Antibody Fv variants against a DUF397 domain-containing protein from Endozoicomonas

The site on this Endozoicomonas DUF397 domain-containing protein posed a mixed chemical problem. It was built mostly of loops, in which phenylalanine, valine and proline lay among lysines, arginines and aspartates. A binder had to cover the nonpolar side chains while accommodating both charges and the accessible backbone. All structures and binding outcomes here were computed, and none was measured experimentally.

Target sequence: MNSYFEKDSHFKKSLACPPCFNVRCVTVAISPNQEVAMRNSSDPQKTTLVFNRDEWDAFIKGVKGGDFDIR

Starting Fv: VH: QVQLVESGPALVKPTQTLTLTCSFSGFSLTTSGILVSWIRQPPGKALEWLALIDSKDEKAYSSSLKTRLTISKDTSKSQVVLTMTNMDPVDTATYYCARAYWDDVNGDLSIDLWGRGTLVTVSS VL: QPVLTQPPSASGTPGQRVTISCSGSSSDYAFYNASWYQQVPGTAPKLLIYGNDERPSGVPDRFSGSKSATSASLAISGLQSEDEADYYCAAIVDVDNLSLVFGGGTKLTVL

A model of the two together, with the target as the first chain:
């Protein structure tokens, strides 16, 4: 795993996820070499999924197009 | 100066209710992520977390003591109050008021400022 | 109730490196980020490490921390006589109830 993702301070949440008493947000880190990691902030195992730039760009495009909206 | 000061010391009898007031200065309980917490330590024993409260009046309690504890705040007075019912001699301890910071991104709760503590004695 | 287990005591001589462990009640029990506290007898605790491995301003860099999902460790290098104290880990063990737990404490003796 890219060592950039071993630093918790590199992970951030969207401003759309309000501060909350309970830890329940998607968190993301973007490395200088343009890899992207994703975590669930409520997971104490800190399971980390890593994506390359092309994978992440396609995901974000799908999100903005509504592909993953919960109906 | 940034500080927290617990009321007391106190002497209570078994079955009575303890009320402790934490008066703090140099910060306000208005910022997201800032909490005030109570921790106790029986003589010669380990630290035990009791309760906490945040700026939005969200509260959490020790699971073993939650039926006996109530925490509240008065933001205008910079005070947090702990009430503990049905006191018993085993509850004799130093009680600390403390400031904590909560980072919900990483699940990080840290207690960065402690009061000096107040002795509560429960005896017949 | 979840517990964090620490050795009850540790010792070292000046200049040595000492480590103090903190683990959940079973080998599979994960907990959130650890913080570490130093308590000199007769005083209030003081924050040494937060976020598993971050030092607050004023804490010497000979204090360091690390964590896996189920275990945390405090290391003290260049041990000094003033490091003789009690050391506690703490962490959130249940995010839904924000349940903070302290370890049982470790008494460090500097020989």
């Amino acid at each position: 795993m890219n060592s950039y993702f071993e630093k918790d301070s590199h992970f951030k949440k969207s401003l759309a996820c309000p501060p909350c008493f309970n830890v329940r947000c998607v968190t993301v880190a973007i490395s200088p070499n343009q890899e992207v990691a994703m975590r669930n902030s409520s997971d104490p195992q800190k399971t980390t999924l890593v994506f390359n730039r092309d994978e992440w760009d396609a995901f974000i495009k799908g999100v903005k197009g509504g592909d993953f909206d919960i109906r | 100066q940034v500080q927290l000061v617990e009321s007391g010391p106190a002497l209570v009898k078994p079955t009575q209710t303890l009320t402790l007031t934490c008066s703090f200065s140099g910060f306000s309980l208005t910022t997201s992520g800032i909490l005030v917490s109570w921790i106790r330590q029986p003589p010669g024993k380990a630290l035990e977390w009791l309760a906490l409260i945040d700026s939005k009046d969200e509260k959490a309690y020790s699971s073993s003591l939650k039926t006996r504890l109530t925490i509240s705040k008065d933001t205008s007075k910079s005070q947090v109050v702990l009430t503990m019912t049905n006191m018993d001699p085993v509850d004799t301890a130093t009680y600390y008021c403390a400031r904590a910071y909560w980072d919900d991104v990483n699940g990080d709760l840290s207690i960065d400022l402690w009061g000096r503590g107040t002795l509560v004695t429960v005896s017949s | 109730q979840p517990v964090l287990t620490q050795p009850p005591s540790a010792s070292g001589t000046p200049g040595q490196r000492v480590t103090i462990s903190c683990s959940g009640s079973s080998s599979d029990y994960a907990f959130y980020n650890a913080s570490w506290y130093q308590q000199v007898p007769g005083t209030a605790p003081k924050l040494l490490i937060y976020g598993n491995d971050e030092r607050p301003s004023g804490v010497p860099d000979r204090f360091s921390g690390s964590k896996s999902a189920t275990s945390a460790s405090l290391a003290i290098s260049g041990l000094q006589s003033e490091d003789e104290a009690d050391y506690y880990c703490a962490a959130i063990v249940d995010v839904d109830n924000l349940s903070l737990v302290f370890g049982g404490g470790t008494k460090l003796t500097v020989l």

Residues were numbered sequentially along each chain. In the starting model, heavy L35, L52, D54, E58 and A60 and light L98 surrounded target F21, while heavy V105 lay against target F11, K12, K13 and T27. Salt bridges joined heavy D104 to target K13, light E54 to target K7 and light D96 to target R24. Each variant was built on the working design, the best obtained so far, and compared with it.

1. In our computational screen, light D96G was predicted to weaken binding. The CDR-L3 aspartate had formed a salt bridge with target R24, and the variant could not be placed on the target with confidence. Glycine removed the charge and may also have loosened the loop. The starting design was kept.

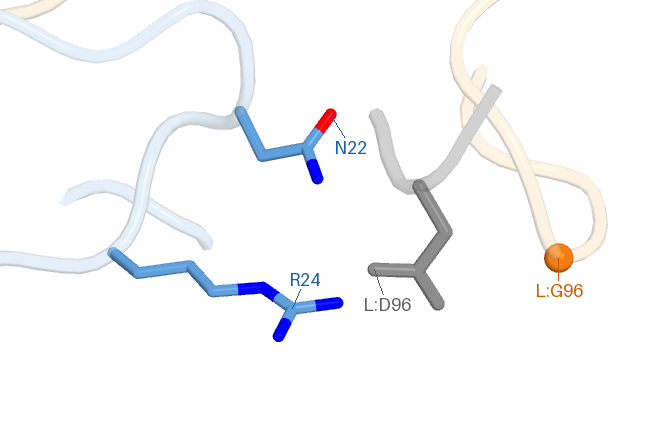
Light D96G laid onto the earlier pose near target N22 and R24, with old side chains gray, new ones orange and target residues blue in all close-ups. The close-ups each come from a single predicted structure, whose polar contacts are dashed; only those that persist from model to model count as bonds in the text.

2. Heavy G107I emerged as a predicted upgrade to binding. The CDR-H3 glycine had only grazed target V23, whereas isoleucine packed against it, and heavy D104 gained contact with target P19. The added nonpolar contact apparently outweighed the loss of hydrogen bonds from heavy K56 and W102 to the target backbone, and of contact between light A30 and target Q45. This variant became the working design.

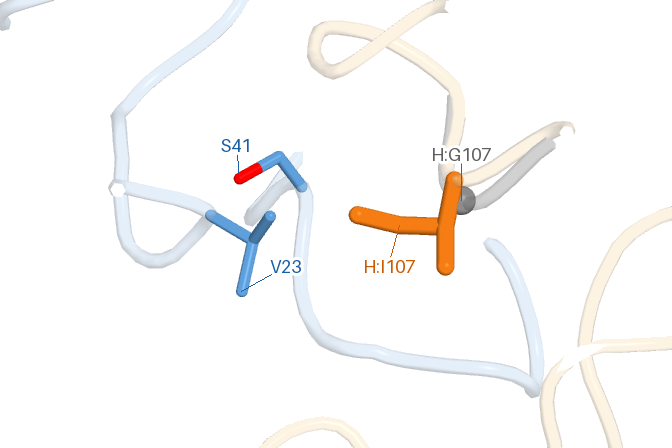
Heavy G107I with target V23 and S41.

3. Combining heavy L52F, light N33Y and light L98A was likely a major setback for predicted binding. Both leucines had rested on target F21, and the asparagine had hydrogen-bonded to target D8 and K46. No reliable pose was obtained. Reshaping the pocket around target F21 or crowding the polar patch could each have been responsible, and the mutations were discarded.

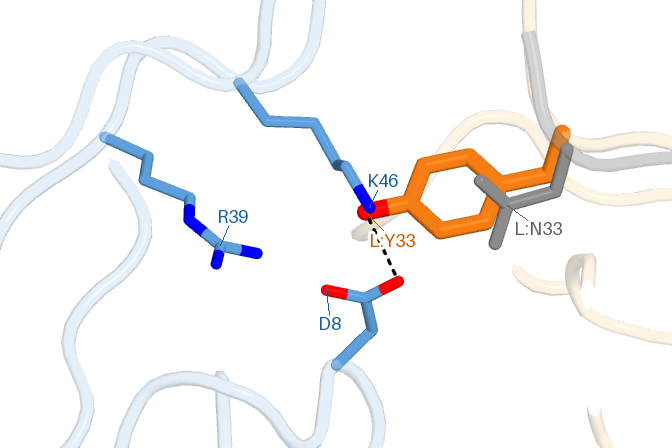
Light N33Y with target D8, R39 and K46.

4. With light Y32R, modelled binding was severely compromised. The CDR-L1 tyrosine had packed on target S42 and P44 and hydrogen-bonded to the S42 backbone. Arginine still touched P44 but bonded to the backbone of target S41 and D43 instead. Light A30, N33 and A69 lost their contacts with target P44, D8 and Q45, respectively, suggesting that the light chain sat less well in this background. The working design retained tyrosine.

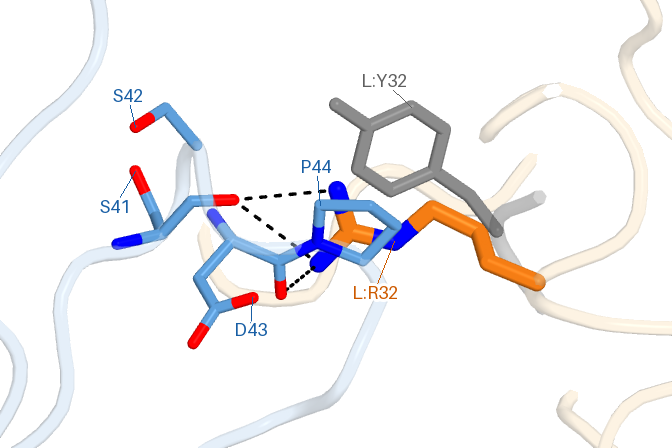
Light Y32R with target S41, S42, D43 and P44.

5. The binder was altered by heavy E58F and V105N, and its predicted grip was loosened. In CDR-H2, phenylalanine lay on target F21 as glutamate had, but heavy L52 lost contact with that ring. In CDR-H3, asparagine kept valine's contact with target K12 and hydrogen-bonded to the K13 backbone, but gave up target F11 and T27. Although heavy D104 gained packing on target K13, the lost nonpolar contacts probably mattered more. Neither mutation was retained.

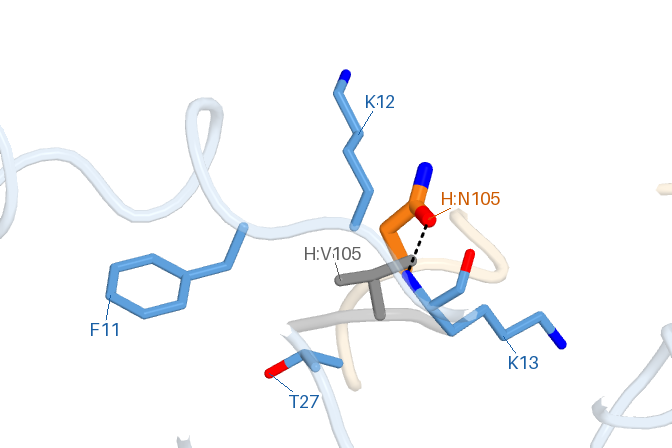
Heavy V105N with target F11, K12, K13 and T27.

6. Predicted binding under heavy D104T was impaired. The CDR-H3 aspartate had formed a salt bridge with target K13, packed on target P19 and C20, and hydrogen-bonded to the C20 backbone. Threonine offered a neutral hydrogen bond to K13 and packed on target V23 instead. A new bond from heavy E58 to the target F21 backbone apparently did not compensate, and aspartate was kept.

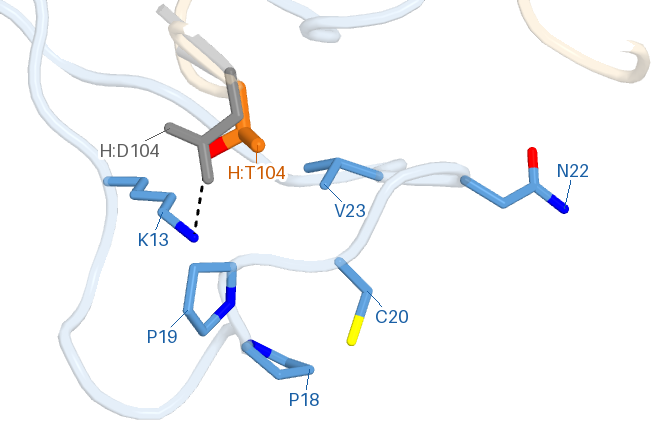
Heavy D104T with target K13, P19, C20 and V23.

7. Heavy D104E together with heavy I107L was predicted to weaken binding. Glutamate preserved the salt bridge to target K13, the contact with P19 and the bond to the C20 backbone, and heavy K56 regained its bond to the target P19 backbone. Leucine, however, left target V23 and only brushed target S41 and S42. That lost packing was a plausible cause, although neither mutation was tested alone. The working design was unchanged.

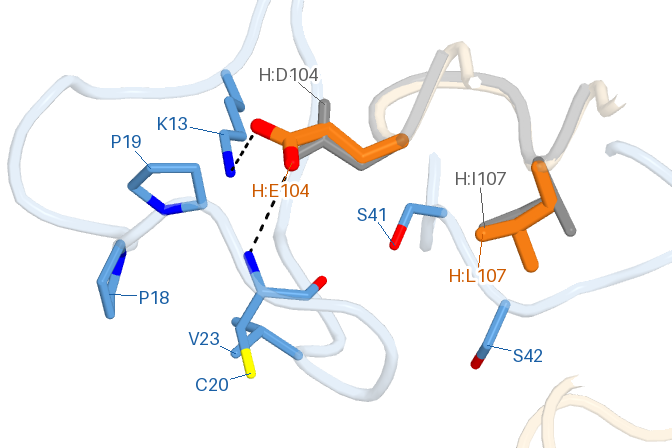
Heavy D104E and I107L with target K13, P19, C20, V23, S41 and S42.

8. Light Y29K with light N33D amounted to an upgrade in computed binding. Position 29 of CDR-L1 made no steady target contact as either residue. At position 33, hydrogen bonds to target D8 and K46 gave way to a salt bridge with K46, at the price of a negative charge near D8. The ion pair may have outweighed that repulsion, but an indirect effect of the lysine could not be excluded. Both mutations were carried forward.

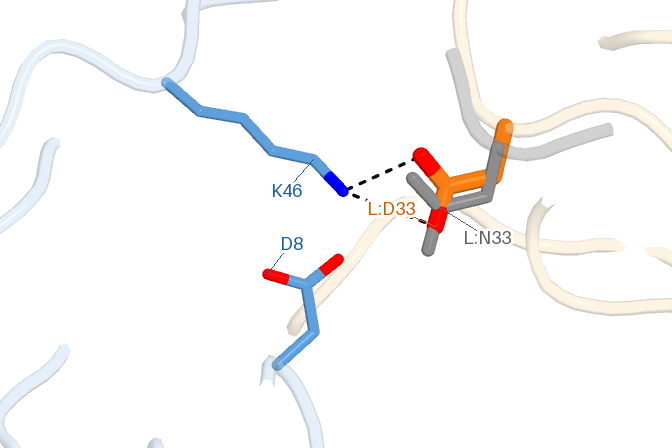
Light N33D with target D8 and K46.

9. Heavy D54S, heavy D104P and light Y32R together were a likely improvement in the models. Serine in CDR-H2 packed on target F21, which aspartate had hardly reached. Proline gave up the salt bridge and backbone bond but packed on target K13 and P19, and may have stiffened CDR-H3. Arginine kept contact with target P44 and bonded to the S41 backbone in place of S42, though it approached the like-charged target R24. Heavy E58 gained packing on target C20 and a bond to the F21 backbone, while heavy W102 left target C20 and V23 and bonded to the P19 backbone. Light Y32R had fared badly alone in variant 4, so either its effect depended on context or the other mutations offset it. All three entered the working design.

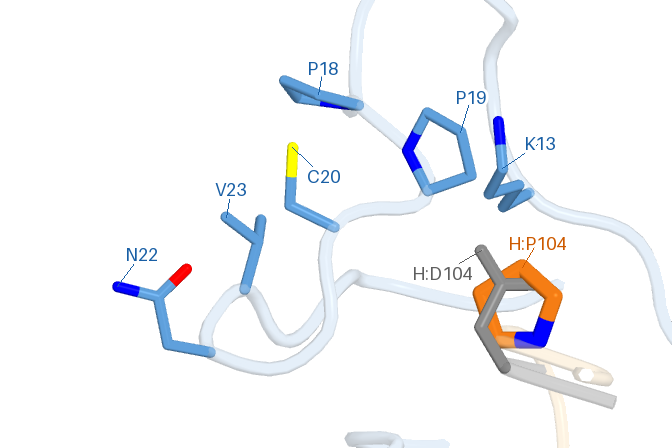
Heavy D104P with target K13, P19, C20 and V23.

10. With heavy E58I and light D33W, predicted binding was badly compromised. The glutamate had packed on target C20 and F21 and bonded to the F21 backbone, and the aspartate had paired with target K46. The model found no dependable pose. Neither replacement could reproduce those polar interactions, which may explain the result, and both were dropped.

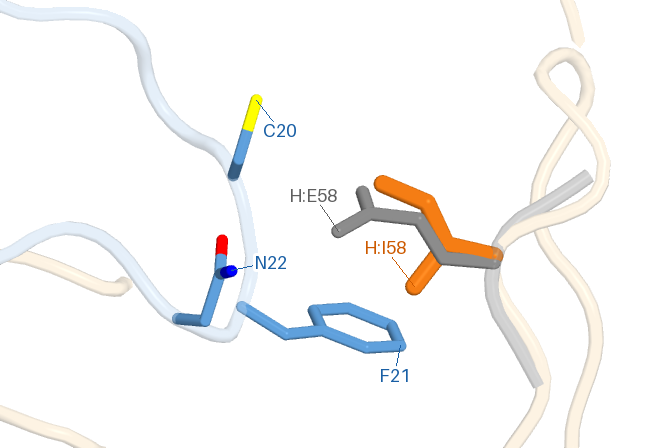
Heavy E58I laid onto the earlier pose near target C20, F21 and N22.

11. The binder was altered by heavy E58G and light D33L, and its predicted grip was greatly loosened. The same interactions with target C20, F21 and K46 were at stake, and the pose was again uncertain. Since smaller replacements also fared poorly, loss of one or both carboxylates seemed a better explanation than bulk alone. Both acidic residues stayed.

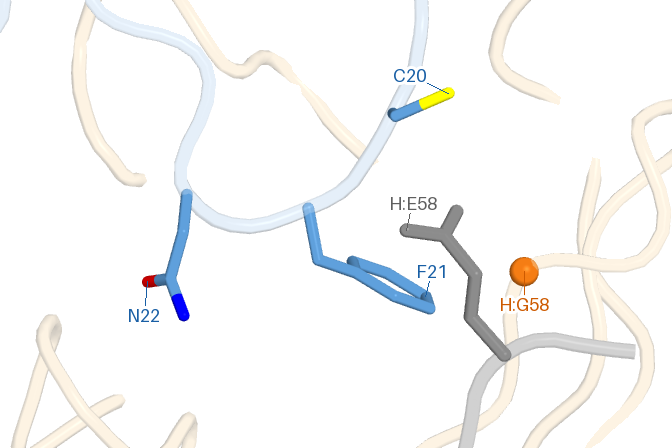
Heavy E58G with target C20, F21 and N22.

12. Predicted binding under heavy K56L was improved. This CDR-H2 position only skimmed target P19 as either lysine or leucine, so the contacts did not explain the gain. Removing a positive charge near a target surface rich in basic residues was one possibility. Leucine was carried forward.

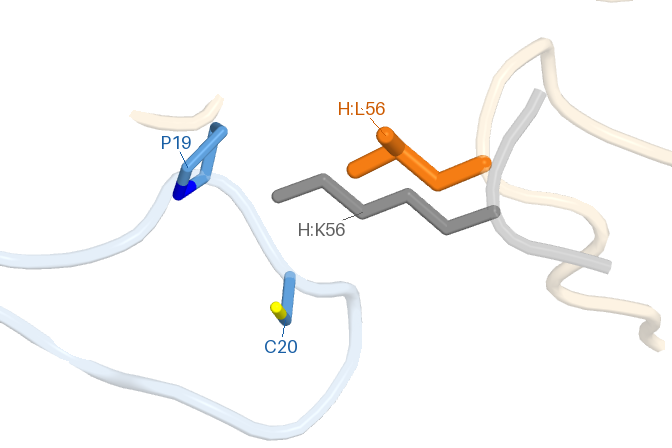
Heavy K56L with target P19 and C20.

13. Heavy I107W was predicted to weaken binding sharply. By this stage the isoleucine packed on target R24 and S41. Tryptophan lay on target S41 and S42 instead, and light R32 moved away from target R24 and lost its bond to the S41 backbone. The large ring may have crowded the neighbouring light-chain arginine out of position. Isoleucine was retained.

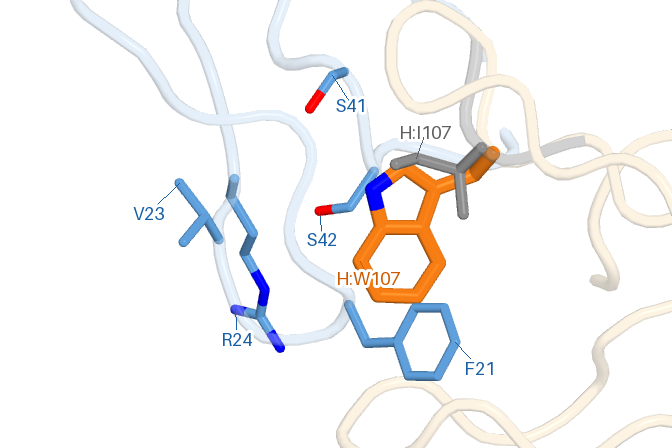
Heavy I107W with target V23, R24, S41 and S42.

14. Heavy P104M, N106K and I107S together represented a steep downgrade in computed binding. The original CDR-H3 residues had, respectively, packed on target K13 and P19, bonded to the target D8 backbone, and packed on target R24 and S41. The variant yielded no trustworthy pose. The loop may have lost both rigidity and nonpolar surface, but no single mutation could be blamed, and none was kept.

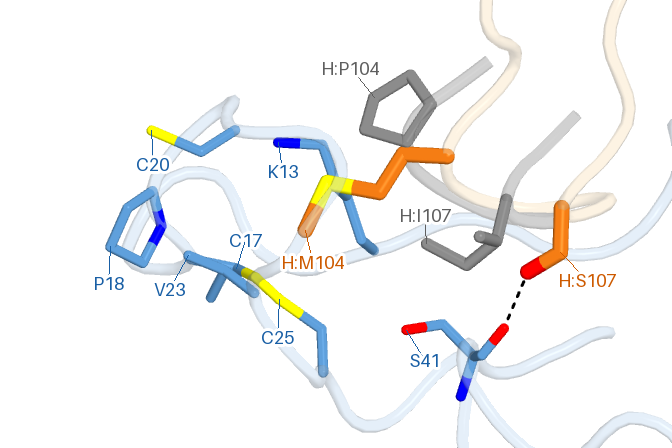
Heavy P104M and I107S with target K13, P18, C20, V23 and S41.

15. Heavy V105I was likely a large setback for modelled binding. Isoleucine touched target F11, K12, K13 and T27 just as valine had, and the only other change was that light R32 no longer lay near target R24. These contacts did not account for the drop, although a snug site might have had no room for an extra carbon. Valine remained.

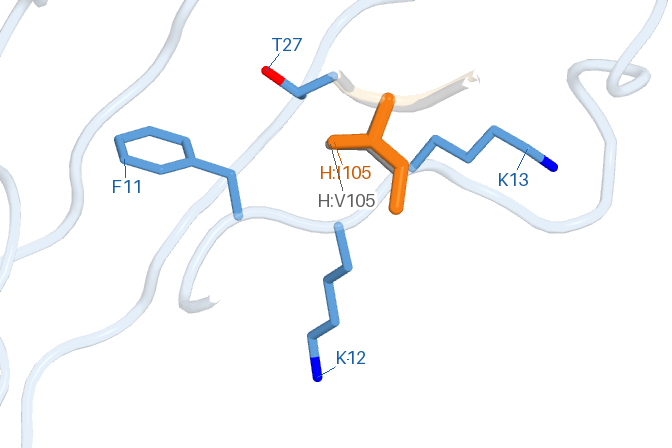
Heavy V105I with target F11, K12, K13 and T27.

Variant 12 was the best design overall, with a confidently modelled interface and far better predicted binding than the start. It carried heavy D54S, K56L, D104P and G107I and light Y29K, Y32R and N33D.

Final Fv: VH: QVQLVESGPALVKPTQTLTLTCSFSGFSLTTSGILVSWIRQPPGKALEWLALISSLDEKAYSSSLKTRLTISKDTSKSQVVLTMTNMDPVDTATYYCARAYWDPVNIDLSIDLWGRGTLVTVSS VL: QPVLTQPPSASGTPGQRVTISCSGSSSDKAFRDASWYQQVPGTAPKLLIYGNDERPSGVPDRFSGSKSATSASLAISGLQSEDEADYYCAAIVDVDNLSLVFGGGTKLTVL

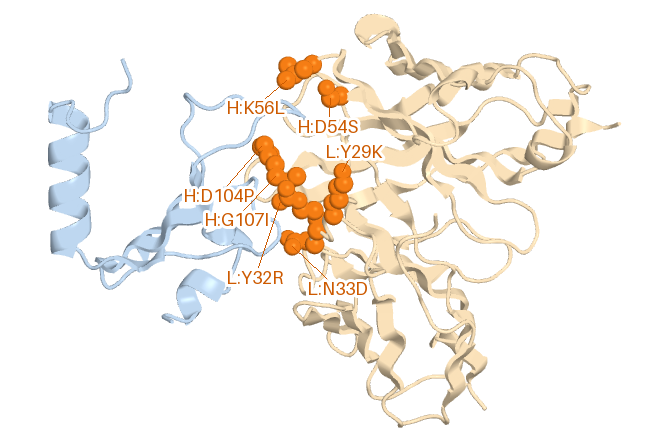
The final complex, with the target pale blue, the binder pale orange and side chains differing from the start as orange spheres.

The predictions favored enclosing target F21 with heavy L35, L52, S54 and W102 and light L98, with heavy E58 bonding to its backbone. In CDR-H3 they favored compact, closely fitted side chains: valine at heavy 105 against target F11, K12, K13 and T27, and isoleucine at heavy 107 against target R24 and S41, with heavy N106 bonding to the target D8 backbone between them. Leucine was preferred to lysine at heavy 56, for unclear reasons. Proline at heavy 104 and arginine at light 32 were supported only in combination with heavy S54.

Around this core, the favored design placed acidic residues opposite target lysines, light D33 at K46 and light E54 at K7. Aspartate was also preferred to glycine at light 96, although its salt bridge was not among the final contacts. The predictions argued against enlarging heavy 105, placing tryptophan at heavy 107, or removing the carboxylates of heavy 58 and light 33 together. Every variant with a hydrophobic or aromatic residue at light 33 fared much worse, though always alongside other mutations.